# Fitting a minibinder to a glycosyltransferase-like domain

The starting design was a minibinder of 64 residues that rested two helices and neighbouring loops against its target, a glycosyltransferase subfamily 4-like N-terminal domain-containing protein.

Target sequence: MRRLTVVLLLPARHSGGVERSTLEIAAALVAAGHRALVVSAGGRLVQPLLDSGAEHLTLDIGRKSLLTLRHLPTLRRLFAEVGADIVHARSRLPAWLGLYAIRAMPAAQRPHWVTTVHGLNSPSRYSAVMTSGERVICVSNSVRDYVRRHYPTVPEATLQVIPRGVDVAQWKARCCCCRGGAPA

Starting binder sequence: MKKKLSEEEAEELIAEKFEDLFEEALEKSDSDDGDELLRYLYKGYIALAKEYGIDVDASDFDLN

Here is the predicted structure of the unmutated complex.
Amino acid sequence: MRRLTVVLLLPARHSGGVERSTLEIAAALVAAGHRALVVSAGGRLVQPLLDSGAEHLTLDIGRKSLLTLRHLPTLRRLFAEVGADIVHARSRLPAWLGLYAIRAMPAAQRPHWVTTVHGLNSPSRYSAVMTSGERVICVSNSVRDYVRRHYPTVPEATLQVIPRGVDVAQWKARCCCCRGGAPA
Amino acid sequence: MKKKLSEEEAEELIAEKFEDLFEEALEKSDSDDGDELLRYLYKGYIALAKEYGIDVDASDFDLN
């Protein structure tokens, strides 16, 4: 079984639900034999991440400031240095940074791009980044229905309902299913 | 000349305007050209900073 490096992009300020689900995902990835690296502004969940065997890089990628865009070269370098297989963004500004950092990489080195839609932000081009993943995780059926209604060009096959903090096996199964048709 | 804002006041103003600046930049740039998007974002930010008296050095954004 191939070991994956998964980079999780977390906002600067975040609800306990997003923090808890990120900790659960990171711990589950490590328990499955994968490398989990969380990028965030830090805070009270760093130590539980480290205790689970996950890694953390302190970088404030969720602060609503145009100076935050200076982190693009750092993210690009990070993704290349760790050999990221998957980058997973969980909020809008970190997702824009992650997406453009990936696009700046040589195509052969690009990680797979995954986004999670947690809430029902007003539809806009800015918010649409949360539907840009090769997989778009929706935290509920209500969120998936919202995405379908407001972003109708998003392929239904990319949308998946996964309740928070729940299923590393389902992530693995999706990679295996893609192998059946056209291996990446 | 406009009143000088504190760093905290400037950050709050930018946070309030952030999505509008980003939305405008997305309209003006090609969807797949991240460098062009960044140029429009920094241009809009510099214009906003001038309007509110915020001191910004364009070299801070590594564009020139």
């Amino acid at each position: 079984m191939r070991r994956l490096t998964v980079v999780l992009l977390l906002p600067a300020r975040h609800s306990g639900g997003v923090e808890r689900s990120t900790l659960e995902i990171a711990a589950a990835l490590v328990a499955a034999g994968h490398r989990a690296l969380v990028v965030s502004a830090g805070g009270r969940l760093v130590q539980p991440l480290l205790d689970s065997g996950a890694e953390h890089l302190t970088l404030d990628i969720g602060r609503k400031s145009l100076l935050t865009l200076r982190h693009l070269p750092t993210l690009r370098r990070l993704f290349a240095e760790v050999g990221a297989d998957i980058v997973h963004a969980r909020s809008r500004l970190p997702a824009w940074l992650g997406l453009y950092a990936i696009r700046a990489m040589p195509a052969a080195q690009r990680p797979h791009w995954v986004t999670t839609v947690h809430g029902l932000n007003s539809p806009s081009r800015y918010s649409a980044v949360m539907t840009s993943g090769e997989r778009v995780i929706c935290v509920s059926n209500s969120v998936r229905d919202y995405v379908r209604r407001h972003y109708p060009t998003v392929p239904e096959a990319t949308l998946q309902v996964i309740p928070r903090g729940v299923d590393v096996a389902q992530w693995k199964a999706r990679c295996c299913c893609c192998r059946g048709g056209a291996p990446a | 000349m406009k009143k000088k804002l504190s760093e905290e006041e400037a950050e709050e103003l930018i946070a309030e305007k952030f999505e509008d600046l980003f939305e405008e930049a997305l309209e003006k740039s090609d969807s797949d050209d991240g460098d062009e998007l960044l140029r429009y974002l920094y241009k809009g930010y510099i214009a906003l900073a001038k309007e509110y008296g915020i001191d910004v050095d364009a070299s801070d954004f590594d564009l020139n």

The binder's first helix ran past target K64, R92, L93, W96, R125 and Y126. A connecting loop met target Y100 and R103, the second helix lay against target L66 and L69, and the tail reached target L67 and R70. All structures and binding outcomes here were computed, not measured. Mutations always refer to the binder, and each variant was built on the running best, initially the starting design.

## The first helix and its surroundings

The first variant was F22E+D60E. Binder F22 had packed against target W96 and Y126, while D60, in the tail, lay against target R70 and made a backbone hydrogen bond with it. Given these mutations, the variant was expected to fall short of the running best in binding. The model could not place it reliably. Putting a charge between aromatic rings was a plausible cause, though D60E may have contributed.

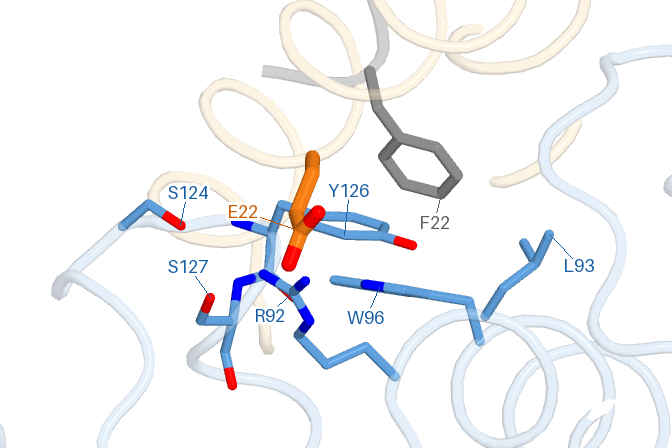
F22E beside target W96 and Y126, with the variant laid onto the earlier pose, the old side chain gray, the new one orange and target residues blue. Dashes in these pictures mark polar contacts in a single prediction; the text counts only contacts that most of the models share.

Next came E19M+G34Y. Binder E19 had formed salt bridges with target K64 and R92 and leaned on target Y126, while G34, in the second helix, only grazed target Y100. This variant was predicted to lose affinity, and its position was uncertain. Methionine cannot form salt bridges, which may explain the loss, although the bulky tyrosine could also have interfered.

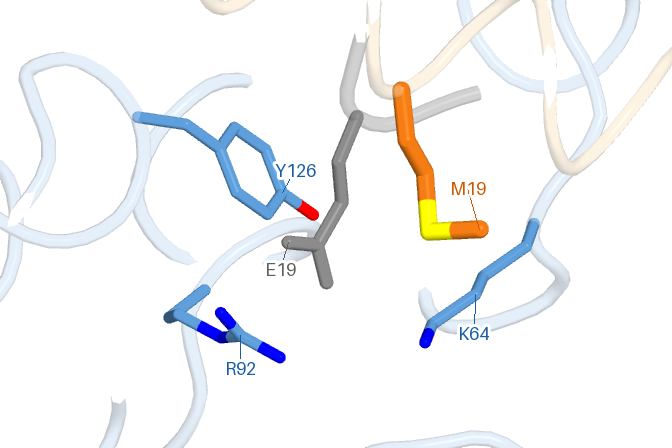
E19M near target K64, R92 and Y126, overlaid on the earlier pose.

In E23D+L37V+I54V, each side chain became shorter. Binder E23 had touched target S124 and R125 and hydrogen-bonded to the backbone of target R125 and Y126. L37 had rested on target Y100, and I54, in a loop, had no steady partner. The predicted binding outcome, against the running best, was a gain, and all three mutations were carried forward. D23 kept the hydrogen bonds but no longer touched S124, and V37 still met Y100. Aspartate may have held the same backbone with less flexibility, but the contacts did not single out a cause.

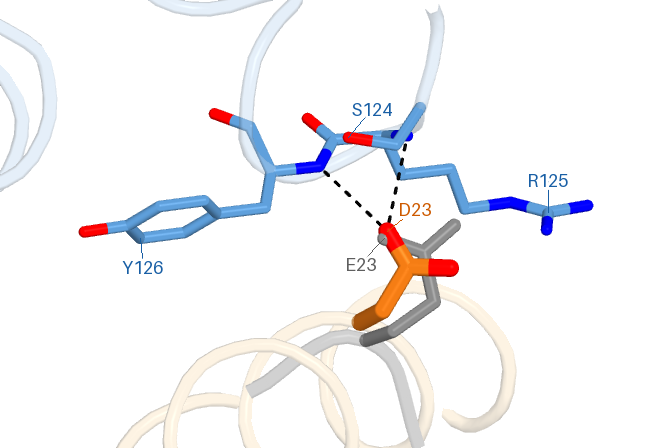
E23D beside target S124, R125 and Y126.

E19K+D23E+V37T changed the binder's partners for target K64 and R92, for the target backbone at R125 and Y126, and for target Y100, respectively. Applied to this binder, the combination was predicted to be highly detrimental to binding. No dependable pose emerged. Since D23E merely restored the starting residue, the likelier culprit was lysine facing two positive side chains, perhaps helped by the more polar threonine.

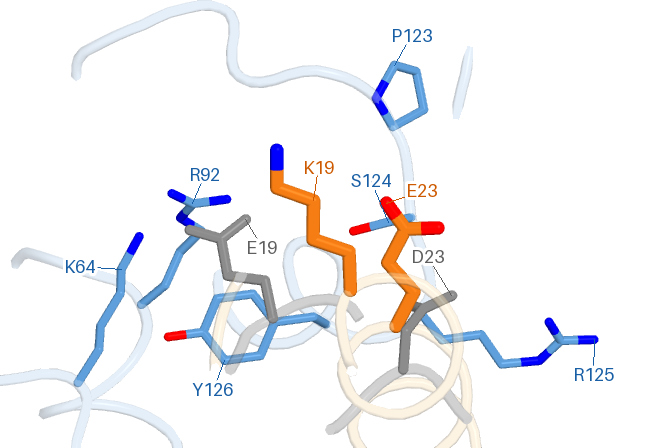
E19K and D23E near target K64, R92, R125 and Y126, overlaid on the earlier pose.

## The leucine patch and the basic pair

Y45R replaced a tyrosine in the binder's second helix that had packed against target L66. With this mutation, the modelled complex seemed more loosely bound, so the tyrosine stayed. Arginine still touched L66, and the contacts offered no clear explanation.

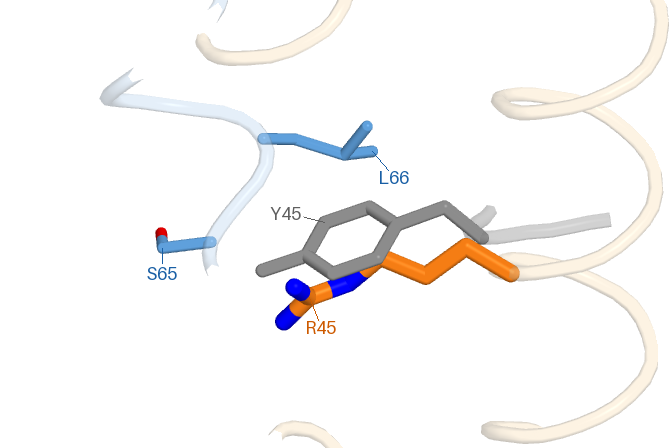
Y45R beside target S65 and L66.

E19D+L38Q shortened the acid bridging target K64 and R92 and put a polar side chain where binder L38 had met target L69. Given this pair, the variant was expected to surpass the running best in binding, and it took over that role. D19 kept the salt bridges, and Q38 still lay against L69. Binder I14 now reached target L66 and F18 reached target T68, while V37 left target Y100. The shorter acid may have drawn the first helix closer, though neither mutation was tested alone.

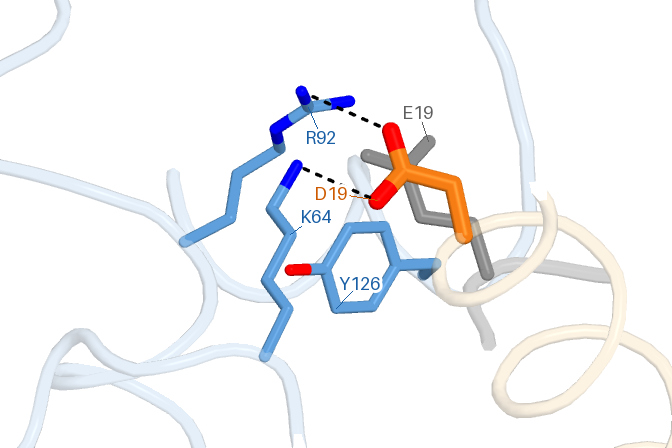
E19D with target K64, R92 and Y126.

L26A+E27K+Y45W touched both helices. Binder L26 had nestled against target W96, R125 and Y126, E27 against target R125, and Y45 against target L66. The variant was predicted to lose a great deal of affinity, and the model found no convincing placement. Alanine probably left a gap beside the aromatic rings, and lysine may have repelled R125. The effect of tryptophan could not be separated from these.

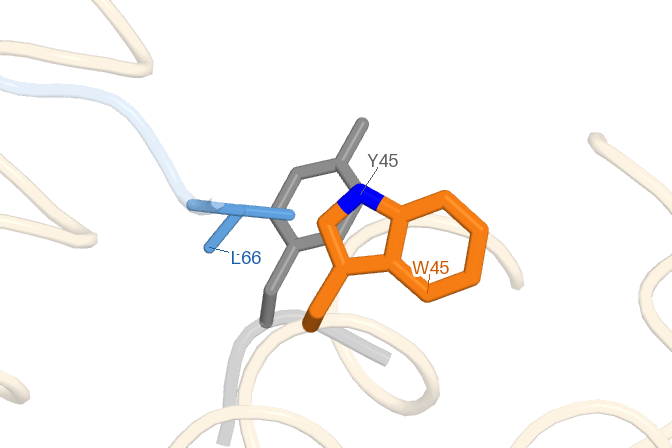
Y45W beside target L66, overlaid on the earlier pose.

D19G+G34R removed the acid paired with target K64 and R92 and enlarged the glycine that had brushed target L69 and Y100. Relative to the running best, the computed binding outcome was a loss. R34 reached target L72 and Y100, but the salt bridges vanished, as did the contacts of binder I14 with target L66 and F18 with target T68. The new packing apparently could not make up for them, and glycine may also have weakened the first helix.

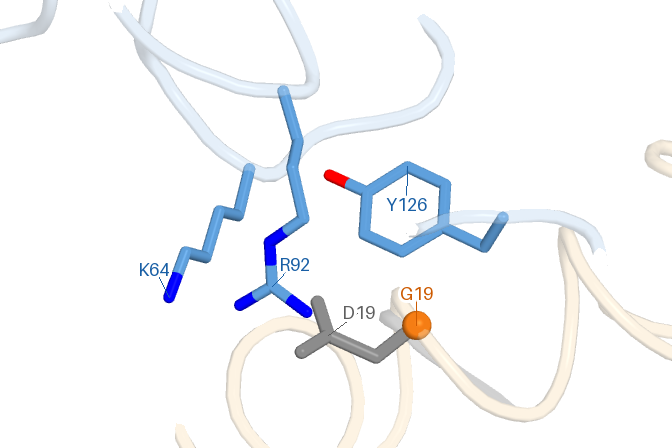
D19G near target K64, R92 and Y126.

Y45R was then tried again, now on the binder carrying D19 and Q38, where Y45 still rested on target L66. Here it was predicted to benefit binding, and it was kept. R45 lay against both target L66 and L67. Binder F18 and L21 also gained L66 and V37 gained target L69, while Y42 lost L66. Arginine's long hydrocarbon stem can pack against leucines, but the opposite results for one mutation suggest that its value depended on how the surrounding helices sat.

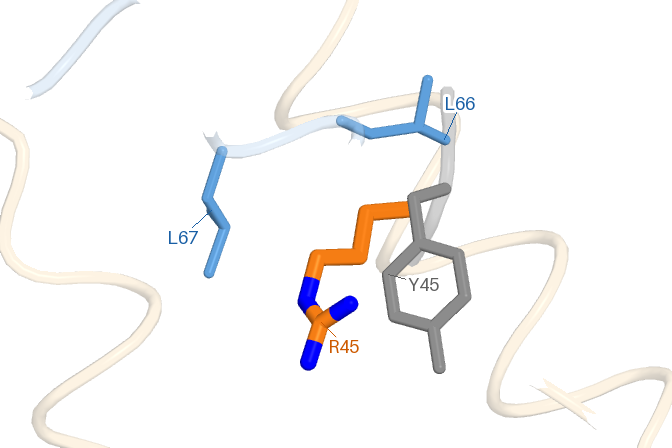
Y45R beside target L66 and L67, with the old binder laid onto the new pose.

## The connecting loop and the aromatic face

D19Y+D32N neutralized two binder acids: D19, paired with target K64 and R92, and the loop residue D32, paired with target R103. With both changed, the modelled complex seemed much more loosely bound. Y19 hydrogen-bonded to K64 and R92 and packed against them, while N32 scarcely reached target Y100 and R103. Neutral contacts were seemingly a poor substitute for salt bridges on this positive surface.

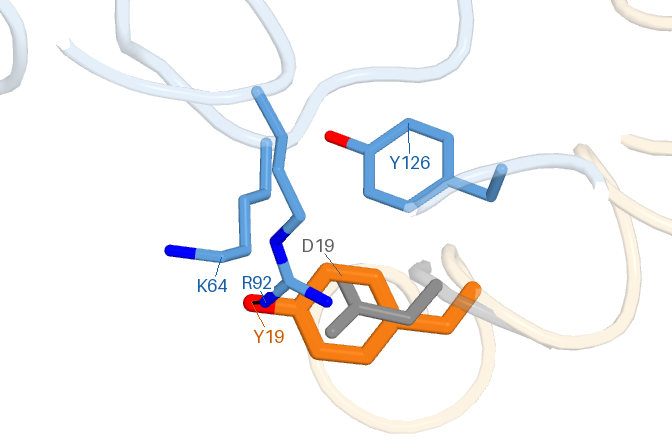
D19Y with target K64, R92 and Y126.

S31P+G34P+L41A came next. Binder S31 had made a backbone hydrogen bond with target Y100, G34 had skimmed target L69 and Y100, and L41 had covered target L66 and L69. Given these mutations, the variant was expected to fall far short of the running best in binding. P31 kept the hydrogen bond and P34 met target L72 and Y100, but A41 no longer reached L69. Despite new contacts elsewhere, binder I14 and L21 came away from L66. Thinner cover over the leucines, or backbone strain from the prolines, could have been responsible.

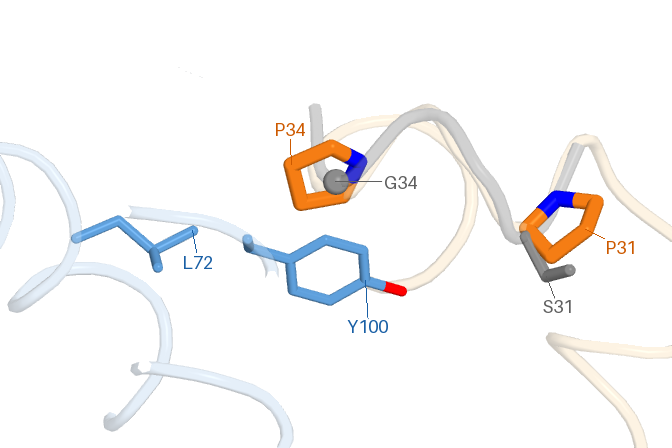
S31P and G34P near target L72 and Y100.

F18Y+L21I made two conservative changes in the first helix. Binder F18 had spread across target K64, S65, L66, T68, L93 and Y126, and L21 had packed on target L66. The variant was predicted to lose affinity. Y18 added a hydrogen bond to the S65 backbone but lost L66 and T68, and I21 hardly met L66. Close packing around that leucine apparently mattered more than the added bond.

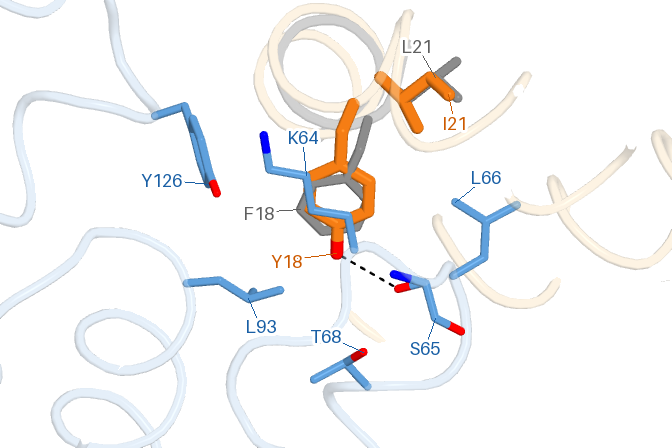
F18Y and L21I among target K64, S65, L66, T68, L93 and Y126.

## The second helix, the tail and their neighbours

G44I+A49M+F61Y altered residues with little hold on the target. Binder G44 had only brushed target L66, and neither A49 nor F61 now had a steady partner. The predicted binding outcome was a gain over the running best, and all three mutations were retained. I44 packed on L66 and Y61 on target L67, while M49 stayed without a steady contact. Binder F22 also reached target L93, and D32 and D60 gained backbone hydrogen bonds with target R103 and R70, respectively. Fuller burial of the leucines was a likely reason, though the credit could not be divided.

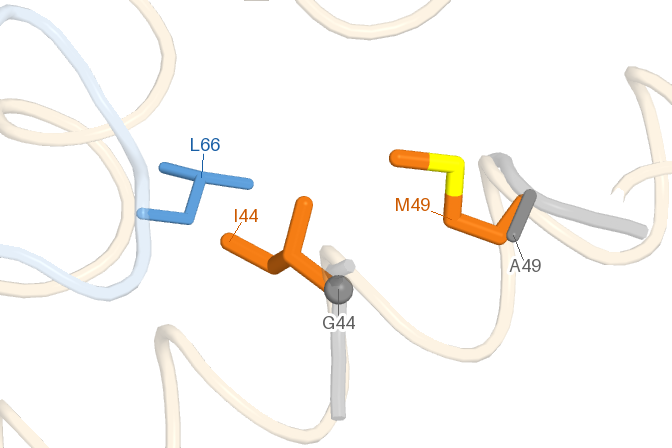
G44I and A49M, with target L66.

D23V+L26A+D32A changed the binder residues that held the target backbone at R125 and Y126, packed against target W96, R125 and Y126, and paired with target R103, respectively. Applied together, they were predicted to be severely detrimental to binding. The variant could not be placed with confidence. Valine and alanine lack the acids' bonding groups, and alanine fills less space than leucine, so several supports probably failed at once.

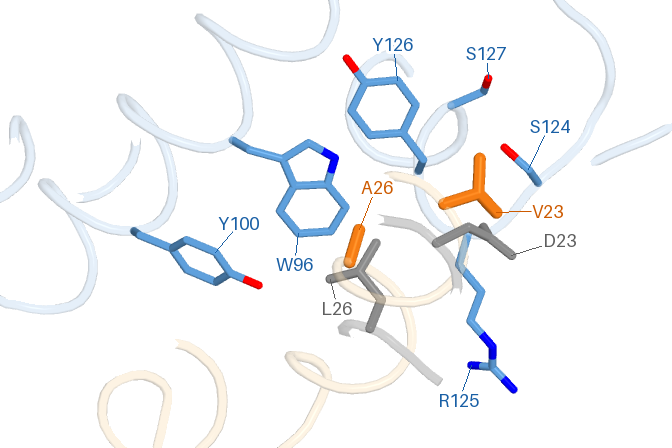
L26A and D23V near target W96, R125 and Y126, overlaid on the earlier pose.

F18E+D19K+D60Q replaced the ring spanning target K64, S65, L66, L93 and Y126, the acid bridging target K64 and R92, and the tail residue hydrogen-bonded to target R70. With these mutations, the modelled complex seemed far more loosely bound. E18 retained only K64, K19 only Y126, and Q60 barely reached R70. Losing both the hydrophobic packing and the charge pairing probably drove the result.

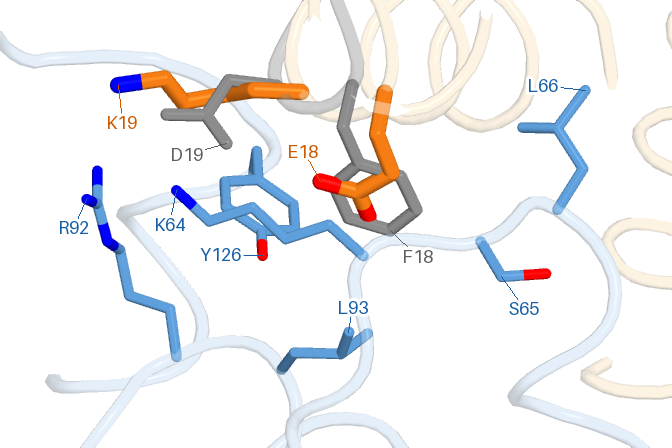
F18E and D19K near target K64, L66, R92, L93 and Y126.

## What the target wants

The best design overall carried E19D+E23D+L37V+L38Q+G44I+Y45R+A49M+I54V+F61Y. It was predicted to bind far better than the start, with a confidently modelled interface.

Final binder sequence: MKKKLSEEEAEELIAEKFDDLFDEALEKSDSDDGDEVQRYLYKIRIALMKEYGVDVDASDYDLN

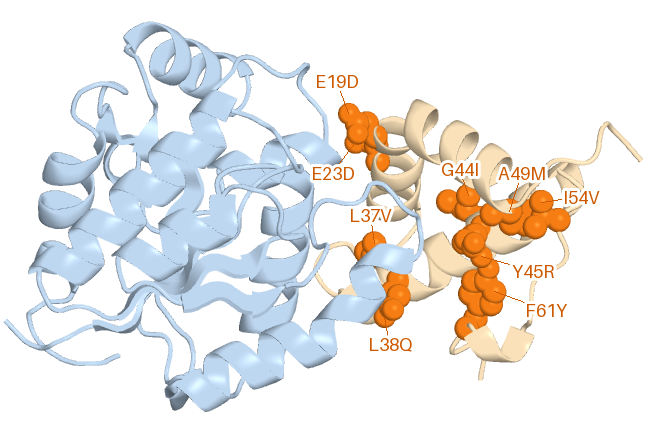
The final complex, with the target pale blue, the binder pale orange and side chains that differ from the start shown as orange spheres.

The predictions favored acids facing the target's positive residues and backbone: binder D19 against K64 and R92, D23 against the backbone of R125 and Y126, and D32 against R103. Every variant without an acid at position 19 fared worse, though each carried other mutations too.

They also favored substantial hydrophobic side chains at binder F18, F22 and L26, against target L93, W96 and Y126. Target L66, L67 and L69 were best covered by binder I14, L21, L41, I44 and Y61, with Q38 and Y42 alongside and R45 helpful only in the later setting.

The changes to avoid, on these predictions, were neutralizing or reversing those acids, putting charge at positions 18 or 22, and trimming L26 or L41 to alanine. No variant replacing G34 improved, either. Because most mutations were tested in groups, these preferences remain inferences about each position.